# Interface chemistry of a minibinder against a TetR family regulator

The starting design is a 92-residue minibinder that rests its second and third helices, and the loop between them, against a TetR family transcriptional regulator from Comamonadaceae. All structures and binding outcomes described here come from computer models of the complex, not from measurement.

Target: MSTDNISSQATDEAETPASPTRGRSRKYTQVLAVINQSAIEVFAADGPQGATTQAIADKAGLSKAQLHYYIESKDALYRQVLLDIIDDWIGVFGFADEAFGARRVLSDLIRRKMLFSFEQPLRSRIFAAEMMRGAPVLRPMMELQSKRRTEQAVAVIRNWMNEGQMGPVDPLLFLFHLWAVTQFYADHAEQVNFFRDSASLDDPKEREYLIAQVTEFLLRGAGVK

Starting design: MSRFAKYQKFYDENTILSLIIRYITQGKKGKIFGLVFDVDYLTEDEVKELKKFQLRIFDGEELSKEDKRRLYSLLRKAEGGSEDIDDFFEID

Folding the sequences together gives this model.
Amino acid sequence: MSTDNISSQATDEAETPASPTRGRSRKYTQVLAVINQSAIEVFAADGPQGATTQAIADKAGLSKAQLHYYIESKDALYRQVLLDIIDDWIGVFGFADEAFGARRVLSDLIRRKMLFSFEQPLRSRIFAAEMMRGAPVLRPMMELQSKRRTEQAVAVIRNWMNEGQMGPVDPLLFLFHLWAVTQFYADHAEQVNFFRDSASLDDPKEREYLIAQVTEFLLRGAGVK
Amino acid sequence: MSRFAKYQKFYDENTILSLIIRYITQGKKGKIFGLVFDVDYLTEDEVKELKKFQLRIFDGEELSKEDKRRLYSLLRKAEGGSEDIDDFFEID
């Protein structure tokens, strides 16, 4: 007896008549998302050298042959995971409108960085581990793309200082401190849970408390009005 | 004037392109940079092509004029537009 599950999915497709063309790409991207999450877990546990395509395939519920339909190599997948982490942080770090002022913009940035740490700790740890190995994969990108984006953020902070909204502070060192303090809650979450004694980083009240404490610490340290 | 002018104060061209590609290839719905994309306008091979462009941009490669035209054609197709090659950014 052959189980036919195709009929239910064909029915779903029949209810989208307005699309001018139909690719099969949404299903493809859904499998990619499972692969990416599985890869994050394996890379976080074993590093890029210890990870295997067999381990990733097992975690994704795929055969090794099926996995290779979607990825070119473990190394390409590791690079994609790192890119996704950087892109997530770009979306968090981007200054939507500096005209709102230093306090509001930096408070929002710190909140988004803290939420990322609480919700995506494995991604933060993969990045931190890559950095501790000397960034062999990330270094080309850091020299070409991250440096430019960081220089833009430095310029915004410098403008706020010139306007008297914050400072005096070294803008680049302030960014380092912002990154280090916020990422601690992902990279050292076990230490936080141990000393905070509680429901910890999954508790919304604990999250709001930590966000408030980190925000005021960083803003006071940067002389933000 | 670029359709991304208000965002380019915060993001360079390559960053905007990378974020759009990621949005499309993750199959997301909604708006990004004021635009709506649907991955179902693309074939699987076209999605693979976008991801390769994304990694080339990540590596710092300066894409050729022909590669930029192809990339922008794919992005226009993902918007549900024609294969008319209107540039997302100036090709110079």

The binder's helix 2 faces target D84, D87 and D88. The following loop lies along target S25 and R26, and helix 3 runs from target Y28 past R79 to L83 and M141. Mutated positions always belong to the binder, and each candidate is compared with the parent sequence, the best design so far.

## 1. Positions 25 and 51

T to V at position 25 and K to R at position 51 are together predicted to strengthen binding. In helix 3, R51 keeps the lysine's contact with target L32 but trades a hydrogen bond to Q80 for bonds to Y28 and the Y70 backbone, plausibly through its broader guanidinium group. V25 only grazes the target. Both mutations enter the parent sequence.

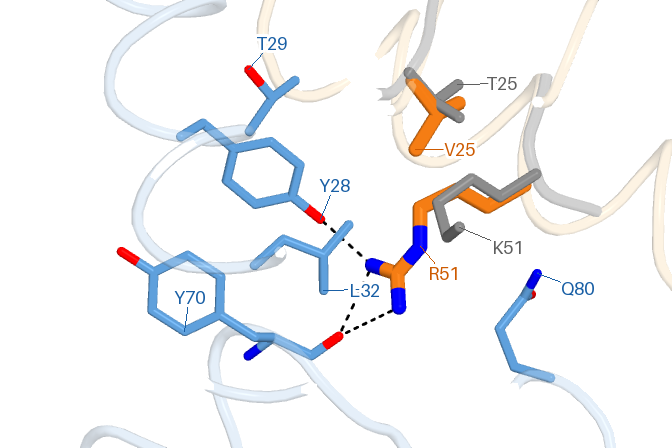
K to R at 51 and T to V at 25 near target Y28, L32 and Y70, with old side chains gray, new ones orange and target residues blue. These views use one predicted model apiece and draw its polar contacts as dashes; the text goes by what most predictions agree on, which may be fewer bonds.

## 2. Positions 29, 40 and 42

With K to I at position 29, D to E at 40 and L to T at 42, predicted affinity falls. E40 retains the salt bridge to target R26 but loses the hydrogen bond to its backbone, and the binder shifts. The longer acid may fit this loop poorly, outweighing any relief from removing K29's positive charge beside the same arginine.

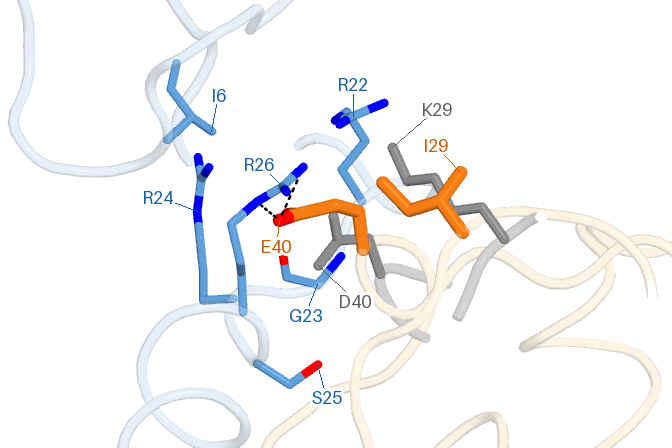
D to E at 40 and K to I at 29 beside target G23, S25 and R26.

## 3. Positions 19, 44 and 51

The combination of L to F at position 19, E to D at 44 and R to I at 51 is predicted to be beneficial. The shorter D44 adds a hydrogen bond to target S25 and packs against Y69, while F19 covers target D87 and I90 as leucine did. These changes may offset the hydrogen bonds that I51 gives up. All three are carried forward.

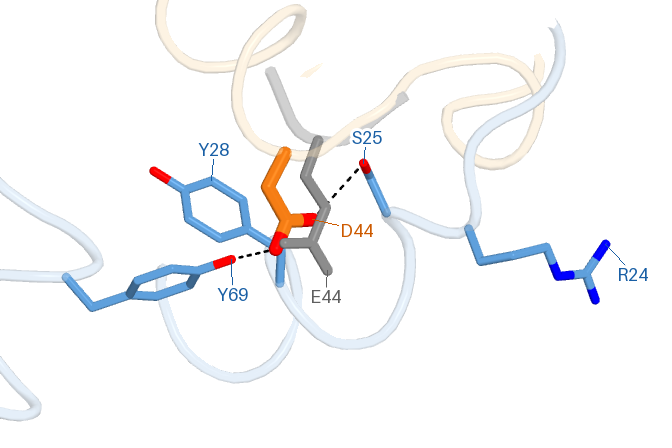
E to D at 44 among target S25, Y28 and Y69.

## 4. Positions 18, 29 and 58

S to E at position 18, K to Q at 29 and F to K at 58 are predicted to weaken binding sharply. E18 replaces a hydrogen bond to target D87 with a like-charge approach. K58 forms a salt bridge to that aspartate but abandons target M141. Repulsion and lost hydrophobic packing are both plausible causes.

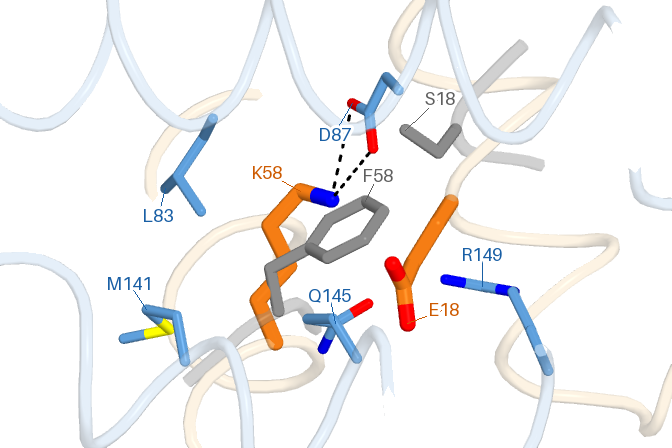
F to K at 58 and S to E at 18 near target L83, D87 and M141.

## 5. Positions 19, 39 and 51

Changing F to D at position 19, V to K at 39 and I to L at 51 is predicted to be severely damaging. The model finds no reliable placement for the binder, so the new contacts are unknown. In the parent's arrangement, D19 would face acidic target D87 and K39 basic target R26, suggesting repulsion at both sites.

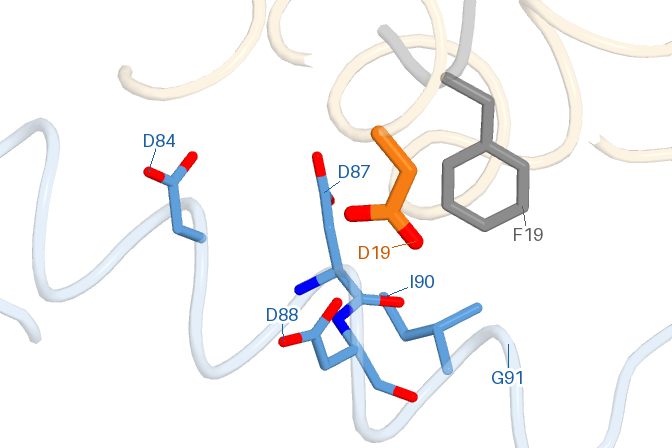
F to D at 19, overlaid on the earlier pose, near target D87 and I90.

## 6. Positions 55 and 77

Predicted affinity drops with L to F at position 55 and K to A at 77. F55 meets the same target residues as leucine, R79, Q80 and L83, while nearby binder K52 stops packing against target E72. Position 77 is peripheral in both forms. The contacts do not clearly explain the decline.

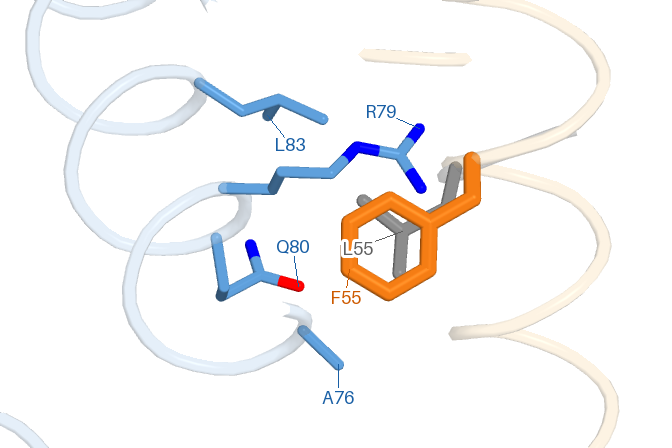
L to F at 55 against target R79, Q80 and L83.

## 7. Positions 10 and 26

F to R at position 10, paired with Q to L at 26, is predicted to be deleterious. In helix 1, F10 lies against target F95 and A96, whereas arginine only brushes F95. L26 loses a faint contact with target T29. The interface thins at both sites, but neither mutation is isolated.

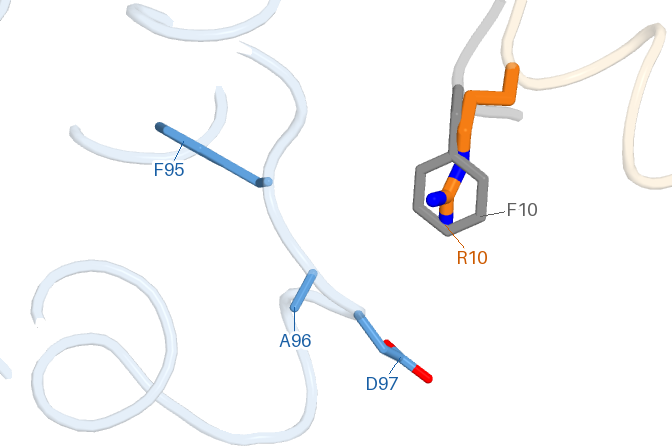
F to R at 10 beside target F95 and A96.

## 8. Positions 40, 41 and 58

D to S at position 40, Y to F at 41 and F to H at 58 produce a large fall in predicted affinity. Serine cannot maintain the salt bridge to target R26, and the more polar H58 keeps target L83 but loses M141. The binder shifts, and F41's new packing against target R22 appears to be insufficient compensation.

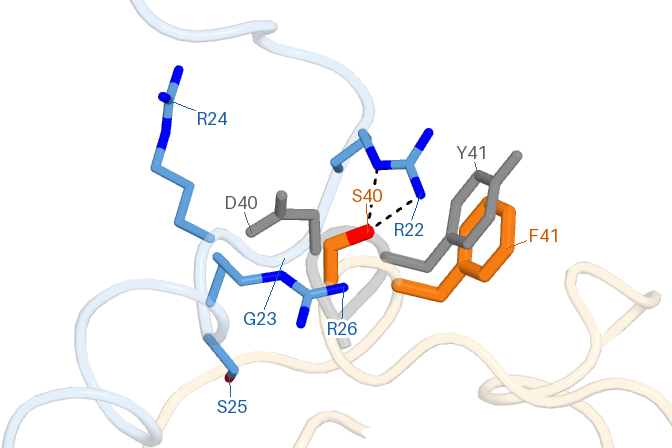
D to S at 40 and Y to F at 41 along target R22, G23 and R26.

## 9. Positions 9, 12 and 40

The candidate carrying K to E at position 9, D to H at 12 and D to G at 40 is predicted to bind more weakly. These mutations remove salt bridges to target D97, R148 and R26, respectively, and the binder again moves. Lost charge pairing is a likely cause, despite a new backbone hydrogen bond from E9 to target R148.

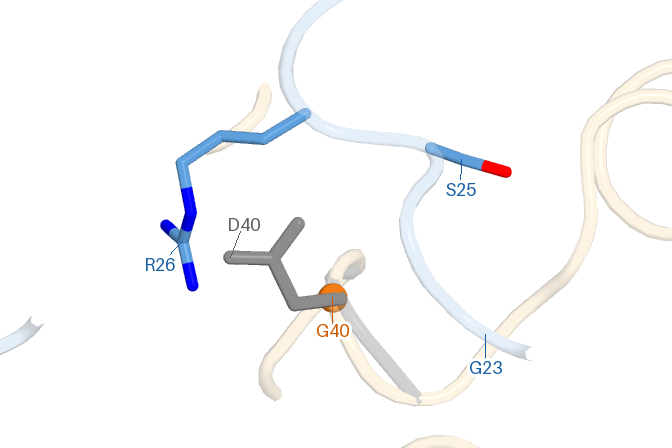
D to G at 40 near target S25 and R26, with the old binder overlaid on the new pose.

## 10. Positions 18, 44 and 59

With S to R at position 18, D to N at 44 and D to E at 59, predicted affinity rises. R18 turns serine's hydrogen bond to target D87 into a salt bridge and also reaches Q145, suggesting that positive charge suits this acidic patch. E59 preserves the salt bridge to target R79 and adds packing on M141. N44 still hydrogen-bonds to target Y69, so a charge seems unnecessary there. All three join the parent sequence.

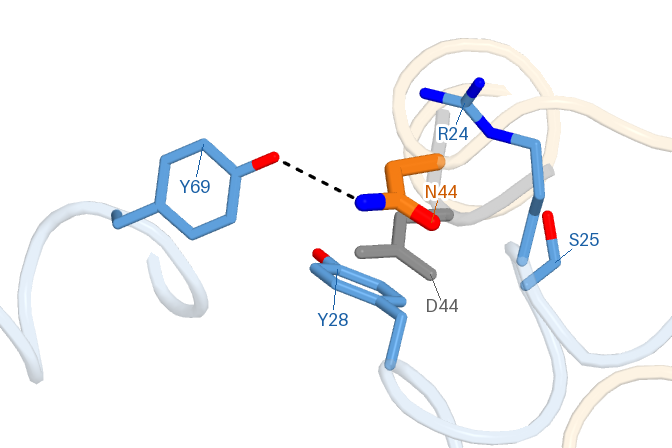
D to N at 44 among target S25, Y28 and Y69.

## 11. Positions 22 and 55

R to Y at position 22 and L to F at 55 are predicted to be strongly deleterious. Tyrosine offers target D88 a hydrogen bond in place of arginine's salt bridge. F55 touches more of the target than leucine, yet binder E59 loses its salt bridge to target R79. The larger ring may disturb the local fit.

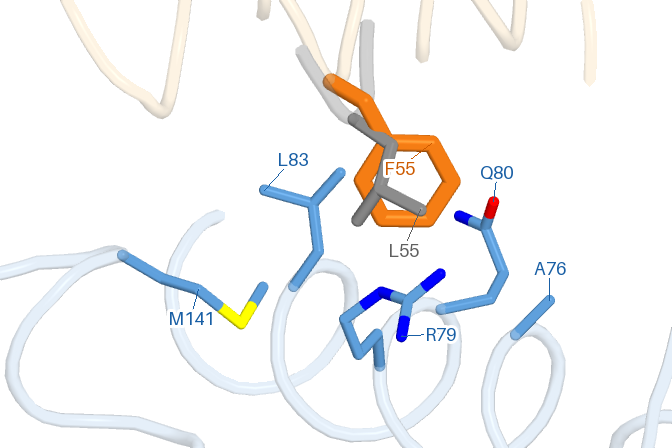
L to F at 55 near target R79, Q80 and L83.

## 12. Positions 10 and 51

F to D at position 10 with I to R at 51 is predicted to be neutral. D10 loses contact with target F95 and R149, while R51 regains target L32 and the Y70 backbone. Either the effects cancel or neither position matters greatly. The parent sequence is retained.

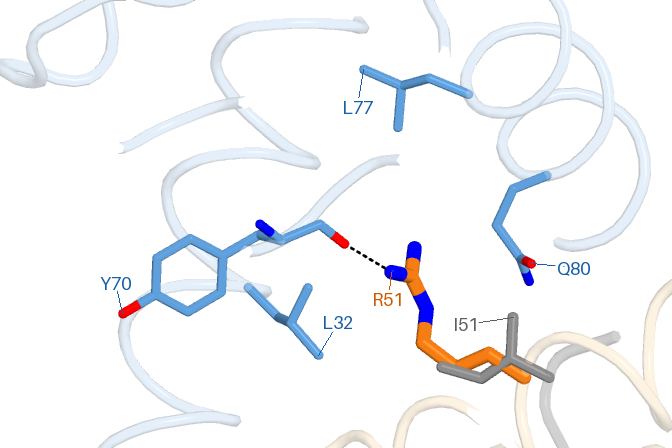
I to R at 51 beside target L32 and Y70.

## 13. Positions 42, 47 and 72

L to V at position 42, V to I at 47 and Y to F at 72 are predicted to be tolerated, leaving binding essentially unchanged. Position 42 bonds to target S25 through its backbone, which may explain the tolerance. I47 adds target S25 to its contact with Y28, and position 72 stays off the interface. None is carried forward.

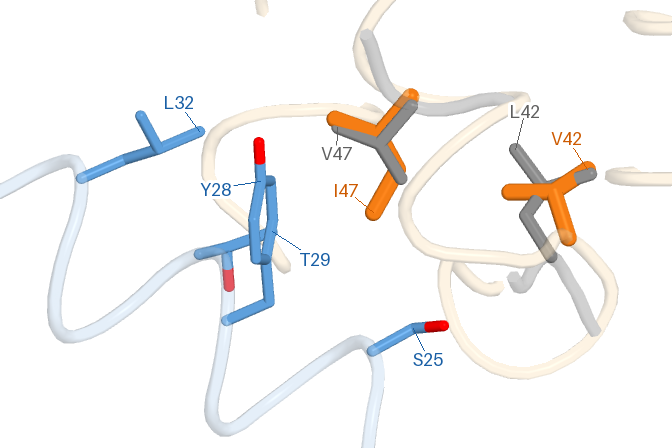
V to I at 47 and L to V at 42 near target S25 and Y28.

## 14. Positions 10, 39 and 55

Predicted affinity falls steeply with F to M at position 10, V to M at 39 and L to I at 55. M10 leaves the target, and the β-branched I55 only skims target R79. M39 keeps valine's partners, but the binder shifts and neighboring hydrogen bonds to target S25 and R26 disappear. The longer side chain may unsettle the loop.

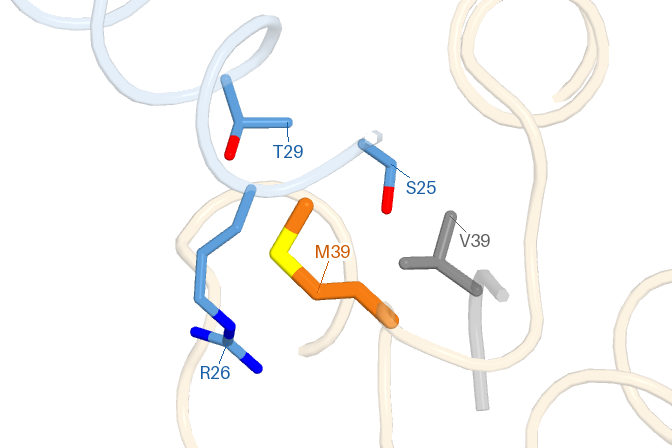
V to M at 39 against target S25, R26 and T29.

## 15. Positions 55, 58 and 59

L to A at position 55, F to L at 58 and E to K at 59 are predicted to weaken binding greatly. A55 no longer reaches the target, L58 loses target I86 and Q145, and K59 places a positive charge beside target R79, its former salt-bridge partner. The end of helix 3 probably suffers from both reduced packing and repulsion.

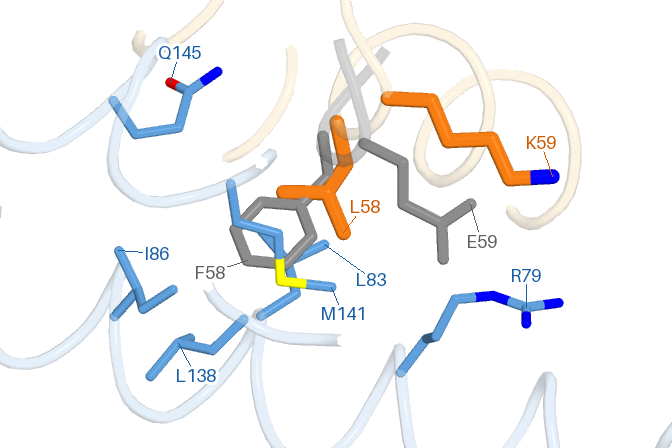
F to L at 58 and E to K at 59 near target R79, L83 and M141.

## 16. Positions 11, 15 and 55

Y to Q at position 11, T to S at 15 and L to Y at 55 are predicted to be highly damaging. Q11 leaves target I90 and G94 for R148, R149 and Q152, S15 remains marginal, and Y55 hydrogen-bonds to target R79. The binder shifts, lifting F19 off target D87 and I90. The new polar contacts apparently cannot replace the lost aromatic packing.

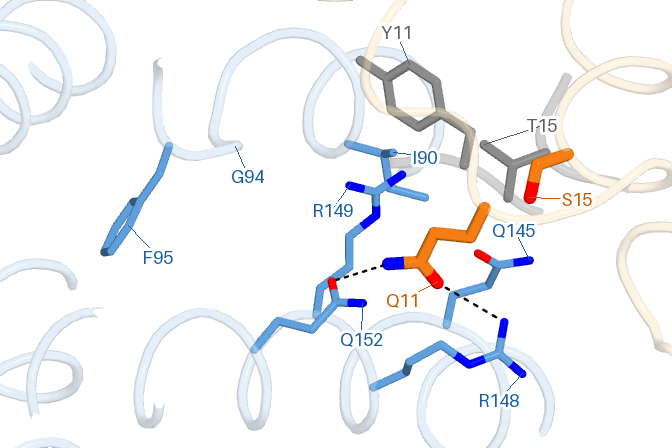
Y to Q at 11 and T to S at 15 near target I90, G94 and R148.

## The best design and the target's preferences

Candidate 10 is the best design, with a confidently modeled interface and much stronger predicted binding than the start. It differs from the start at binder R18, F19, V25, N44, I51 and E59.

Final sequence: MSRFAKYQKFYDENTILRFIIRYIVQGKKGKIFGLVFDVDYLTNDEVKELIKFQLRIFEGEELSKEDKRRLYSLLRKAEGGSEDIDDFFEID

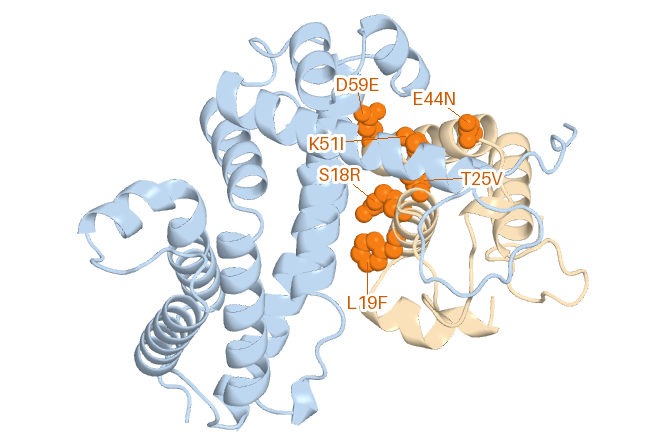
The final complex, with the target pale blue, the binder pale orange and side chains that differ from the start as orange spheres.

Because mutations always come in groups, the preferences at individual positions are inferences. The predictions favor matched charges: arginines at binder positions 18 and 22 opposite target D87 and D88, aspartate at 40 against target R26, and an acid at 59 against target R79. They also favor aromatic rings at binder 11 and 19 over target I90, phenylalanine at 58 against target L83 and M141, leucine at 55, a compact valine at 39, and a short hydrogen-bonding side chain at 44 near target Y69.

Binder positions 42, 47 and 51 appear more permissive, and the evidence at 10 is mixed. The predictions disfavor acids facing target D87, bases facing target R79, and replacing binder D40, L55 or F58, since every candidate that alters one of these three is predicted to bind more weakly.